User: The target is divinyl protochlorophyllide a 8-vinyl-reductase from Paracoccaceae.

Target sequence: MSDHGATDAGGDVARIGPNAILQLIPVLDDVLGRAGRDALFAAADVPVPGPDSGMLPQDQIARLHVQVRRDHPAQAPEMMRRAGLATGDYILANRIPGFAQTIIKLLPPALGARVLSAAIAKHSWTFAGSGVFTIVARAPLTFSIAANPVVALDRAAAPICDWHAAVFECLFTTLVWRQGVEVTETACCAAGAPACIFELRPRAATRPQG

Starting binder: GEIDWEELQKIYDKDKSAMIEALMKSFKEYMLENAKEYFEGWSEEEIEAFFEKRKEQLVELAKNGEL

All structures and binding effects here are computed predictions, not experimental measurements.

What does M19->T/F50->V/L67->F do to the binder?

Advisor: The predicted effect is strongly negative, so the start remains the best design so far. On binder helix 2, T19 only grazes the target's F99, which M19 rests against. On helix 3, V50 gives up the target's P108 and L111 for P208 as the binder shifts. Loop residue F67 adds target I103, but the shorter side chains may leave too much hydrophobic surface uncovered.

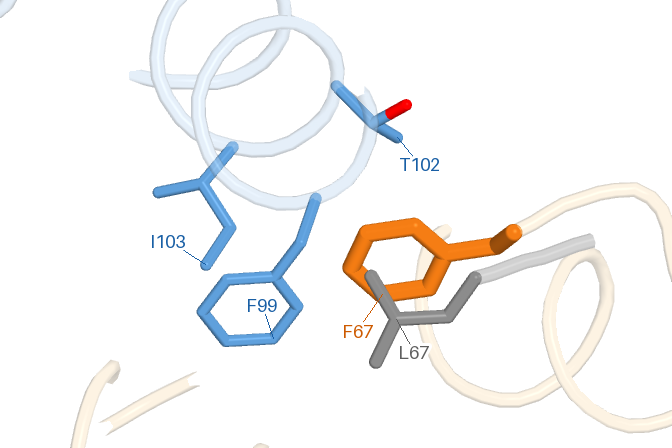
L67->F, with the old side chain gray, the new one orange, and target residues F99, T102 and I103 blue. Each close-up shows one of several predicted models, with close polar atoms joined by dashes; only those that persist from model to model count as bonds in the text.

User: What about F27->W/M31->L/K36->P?

Advisor: This mutant outperforms the start in silico and becomes the best design so far. On helix 2, the larger W27 keeps target L107 and also reaches I103, while L31 preserves the contact with target L111. Loop position 36 has no lasting target contact either way. Broader hydrophobic coverage may explain the gain, though no swap is isolated. All three carry forward.

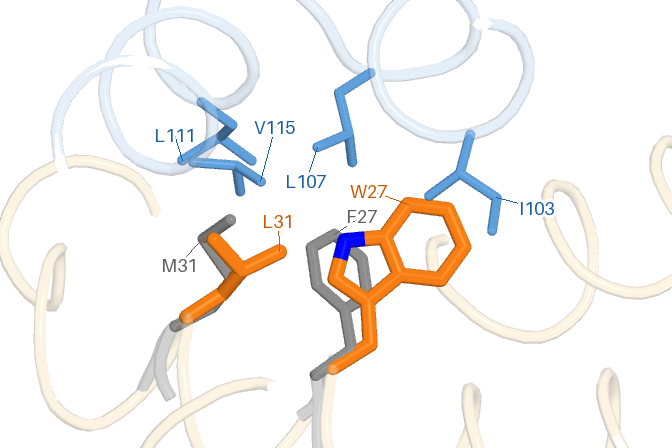
F27->W/M31->L beside target I103, L107, L111 and V115.

User: How does Y12->E/Y38->F/L61->W compare with that?

Advisor: It is far less likely to bind, by the model, and has no reliable placement. Beforehand, Y12 on helix 1 meets target F99, loop residue Y38 covers target P108, A110 and L111, and L61 on helix 3 meets target L106. A charge beside an aromatic ring or extra bulk at 61 could be responsible.

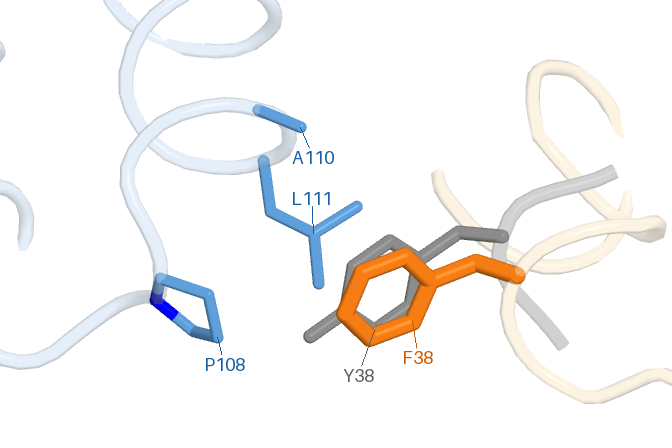
Y38->F overlaid on the earlier pose, near target P108, A110 and L111.

User: And W5->I/N34->E/F50->L?

Advisor: These swaps are expected to hurt badly. On helix 1, I5 retains the target partners of W5: F99, A100, I103 and V115. On helix 2, E34 replaces a backbone hydrogen bond to target R114 with a salt bridge. However, the binder moves, L50 leaves target P108 and L111, and binder E37 loses its own salt bridge to R114. New contacts, including binder E6 with target K122, apparently cannot compensate.

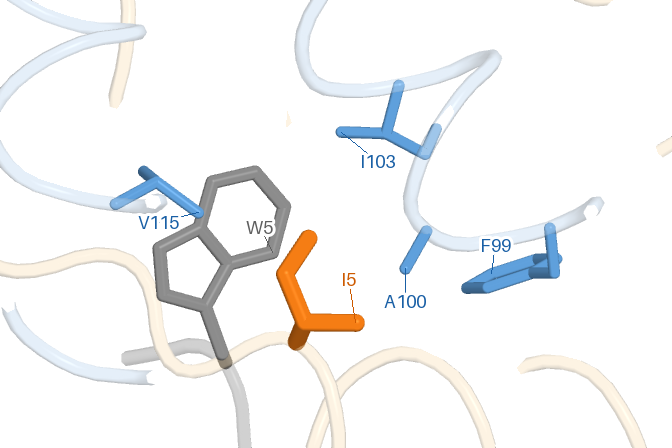
W5->I near target F99, A100, I103 and V115, with the old binder overlaid on the new pose.

User: What happens with L8->F/L61->P?

Advisor: The mutant underperforms by a wide margin in silico, and its position on the target is uncertain. The original L8, on helix 1, touches target F99, and L61 touches target L106. Proline lacks a backbone amide hydrogen and may disrupt helix 3, although crowding by the new ring could also contribute.

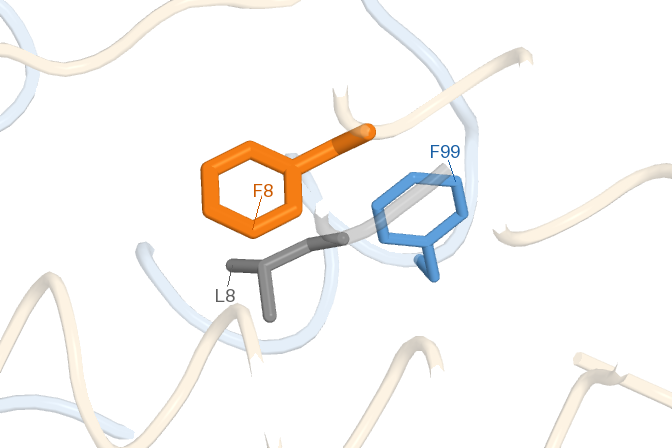
L8->F beside target F99.

User: How about Y12->E/K55->Y/L67->F?

Advisor: The predicted effect is large and negative. E12 loses the tyrosine's contact with target F99, and binder W5 comes away from target F99 and A100. Position 55 on helix 3 stays off the interface, while F67 meets target F99 and T102 just as leucine does. This suggests a loosened helix 1.

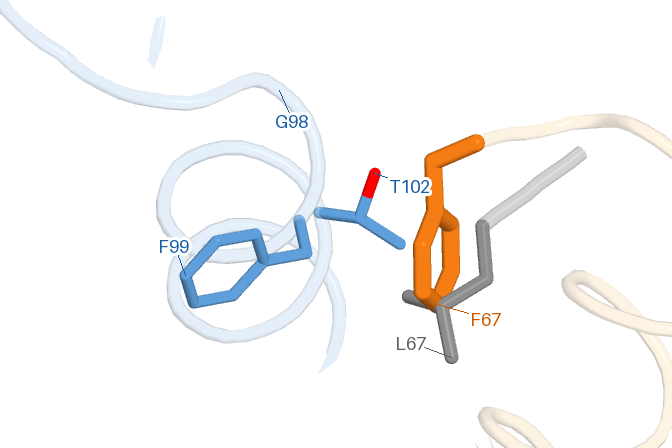
L67->F with target G98, F99 and T102.

User: What does W5->F/A35->L/Y38->D do?

Advisor: By the model, binding becomes much less likely, with no dependable arrangement to inspect. In the best design so far, W5 and Y38 cover hydrophobic patches, and loop residue A35 lies against target R114. Shrinking one ring and replacing the other with a carboxylate plausibly weakens both patches.

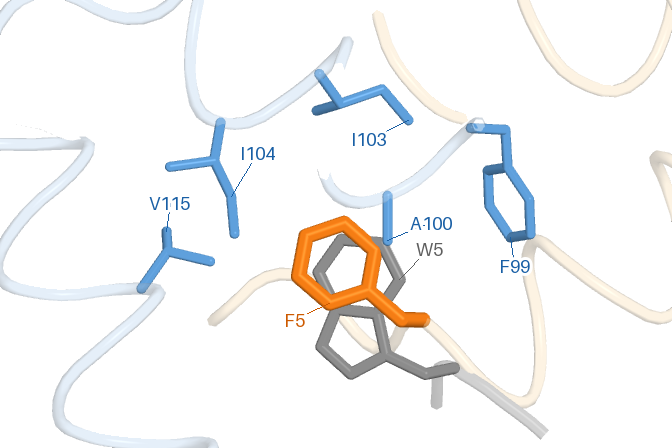
W5->F among target F99, A100, I103, I104 and V115.

User: And Y12->K/L61->K?

Advisor: This pair is expected to hurt substantially. K12 no longer holds target F99, and position 61 moves from target L106 to T102. Binder W5 and Q9 also lose F99. Lysine seems no better suited than glutamate to position 12, consistent with a nonpolar partner that offers neither charge a match.

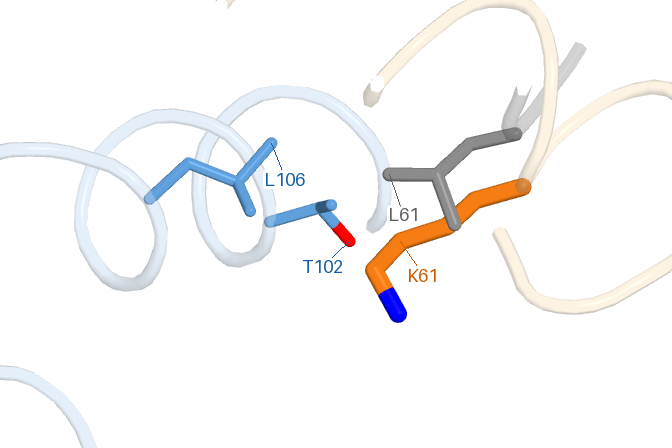
L61->K near target T102 and L106.

User: What about L8->I/F50->Y/E66->H?

Advisor: It underperforms severely in silico and yields no trustworthy complex. Before the swaps, L8 meets target F99, F50 sits against target P108 and L111, and loop residue E66 just brushes target T102. A hydroxyl at 50 might be costly to bury, and isoleucine might fit helix 1 less well, but there are no new contacts to check.

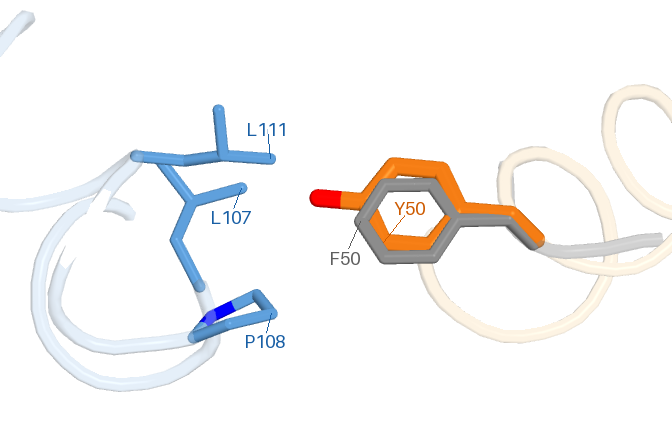
F50->Y overlaid on the earlier pose, beside target L107, P108 and L111.

User: How does Y12->F/L31->Y/R54->K fare?

Advisor: Its predicted effect is strongly negative. Yet F12 keeps target F99, Y31 extends from target L111 to L107 and V115 as well, and K54 on helix 3 preserves the hydrogen bond to the backbone of target L106. The contacts do not explain this result.

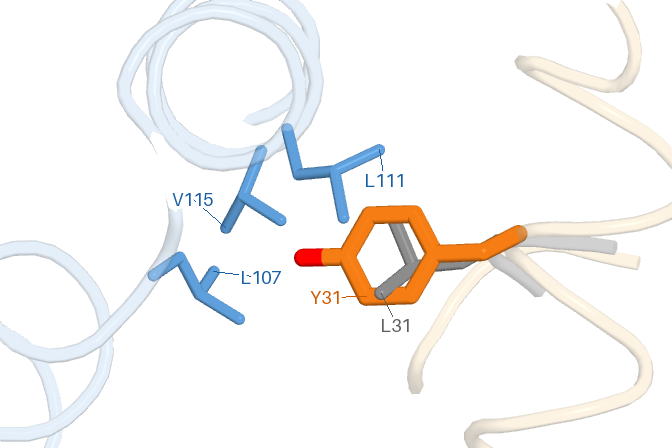
L31->Y with target L107, L111 and V115.

User: What happens with W27->L/Y30->F?

Advisor: This mutant is far more likely to bind, by the model, and both swaps carry forward into the best design so far. On helix 2, Y30 only skims target R114, V115 and A118, whereas F30 settles against them. L27 retains target I103 and L107 with less bulk. Elsewhere, binder R54 gains target I103 and binder I3 loses target V115. Shedding the hydroxyl and the large indole may let the helix sit closer, but their contributions cannot be separated.

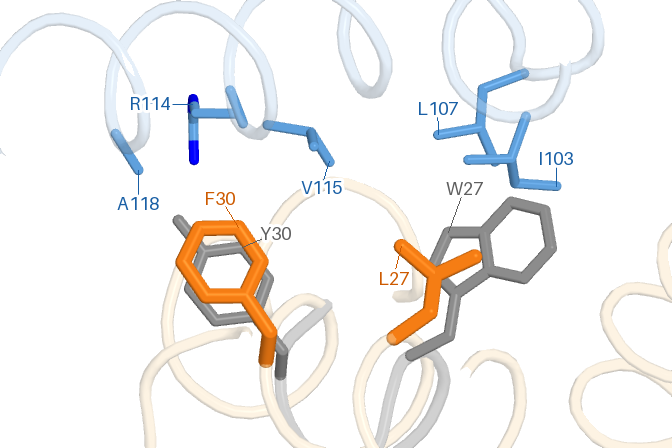
W27->L/Y30->F beside target I103, L107, R114, V115 and A118.

User: How does W5->F/Y12->D/L27->F compare with that?

Advisor: It greatly underperforms in silico. F5 keeps target A100 and picks up P97, but loses F99, I103 and V115. D12 also lets go of target F99, while F27 keeps target I103 and trades L107 for V115. Reduced hydrophobic coverage by helix 1 is a plausible cause.

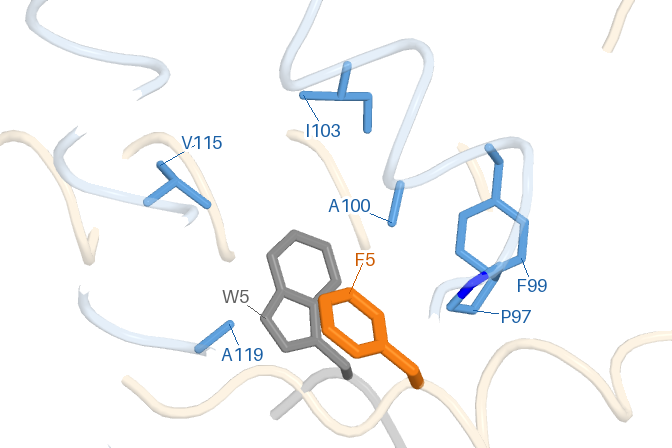
W5->F among target P97, F99, A100, I103, V115 and A119.

User: And W5->M/Y12->L/L58->K?

Advisor: The combination is expected to hurt considerably. Neither M5 nor L12 maintains a target contact, and binder L8 loses target F99, so being hydrophobic may not suffice at 5 and 12. On helix 3, K58 adds target F99 and T102 to the leucine's I103 and L106, but brings a charge to a mostly nonpolar surface.

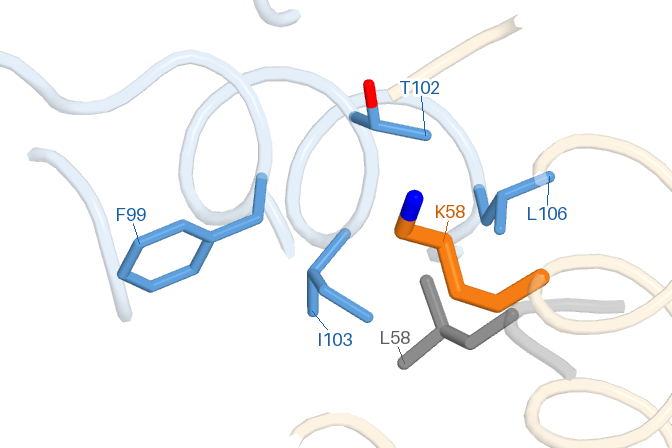
L58->K with target F99, T102, I103 and L106.

User: What does L27->A/F30->Y/E37->G do?

Advisor: The predicted effect is sharply negative, and the binder cannot be placed with confidence. Alanine is probably too short to cover target I103 and L107 as L27 does. Y30 restores the hydroxyl near target R114, V115 and A118, and glycine at loop position 37 cannot form the salt bridge to R114. Any of these could contribute.

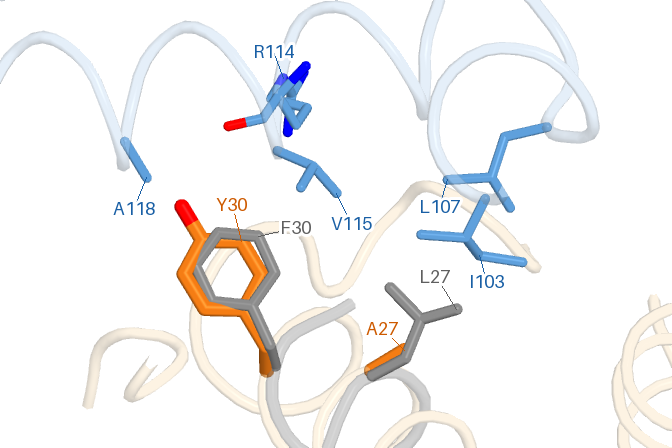
L27->A/F30->Y overlaid on the earlier pose, near target I103, L107, R114, V115 and A118.

User: How about F30->M/L31->S/L58->K?

Advisor: This mutant is much less likely to bind, by the model, and its pose is unresolved. It removes the ring facing target R114, V115 and A118, along with the leucines covering target L107 and L111 from position 31, and I103 and L106 from position 58. Flexible methionine, small polar serine and charged lysine probably match that surface poorly.

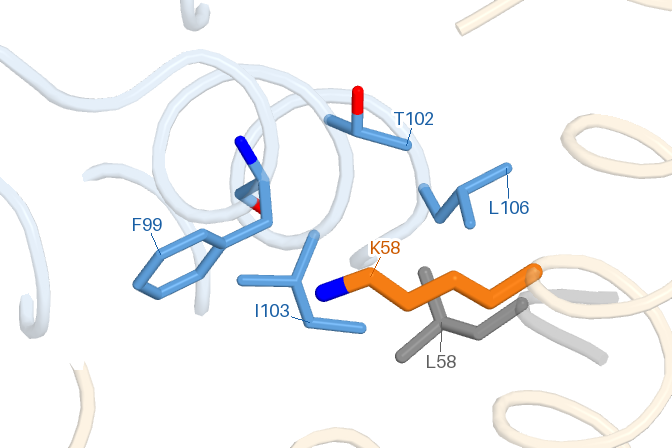
L58->K overlaid on the earlier pose, beside target F99, T102, I103 and L106.

User: Which design is best overall, and what does this target want?

Advisor: The best carries F27->L/Y30->F/M31->L/K36->P relative to the start, which it far outperforms in silico, with a confidently predicted interface.

Final binder: GEIDWEELQKIYDKDKSAMIEALMKSLKEFLLENAPEYFEGWSEEEIEAFFEKRKEQLVELAKNGEL

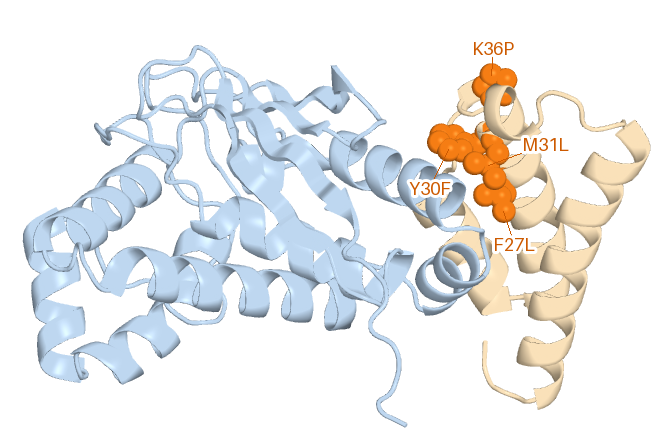
The final complex, with the target pale blue, the binder pale orange, and side chains that differ from the start as orange spheres.

The predictions favor broad hydrophobic coverage of the target's mostly helical stretch from F99 to A118. Because the swaps come in groups, individual preferences are inferences.

On binder helix 1, they favor the large aromatics W5 and Y12, which join L8, Q9, M19 and L67 around target F99. On helix 2, they favor leucines at 23, 27 and 31 against target I103, L107 and L111, and phenylalanine at 30 against target R114, V115 and A118. The binder's Y38 and F50 rings cover target P108 and L111, while its aliphatic L58 meets target I103 and L106. Polar contacts complete the interface: binder N34 and the acidic E37 engage target R114, and binder R54 hydrogen-bonds to the backbone of target L106.

The predictions disfavor mutants with charges at binder positions 12, 38, 58 or 61, smaller side chains at 5 or 50, very small ones at 27 or 31, or proline in helix 3. Even conservative swaps that preserve or add contacts can fare poorly, so extra contact alone is no sign of a better design.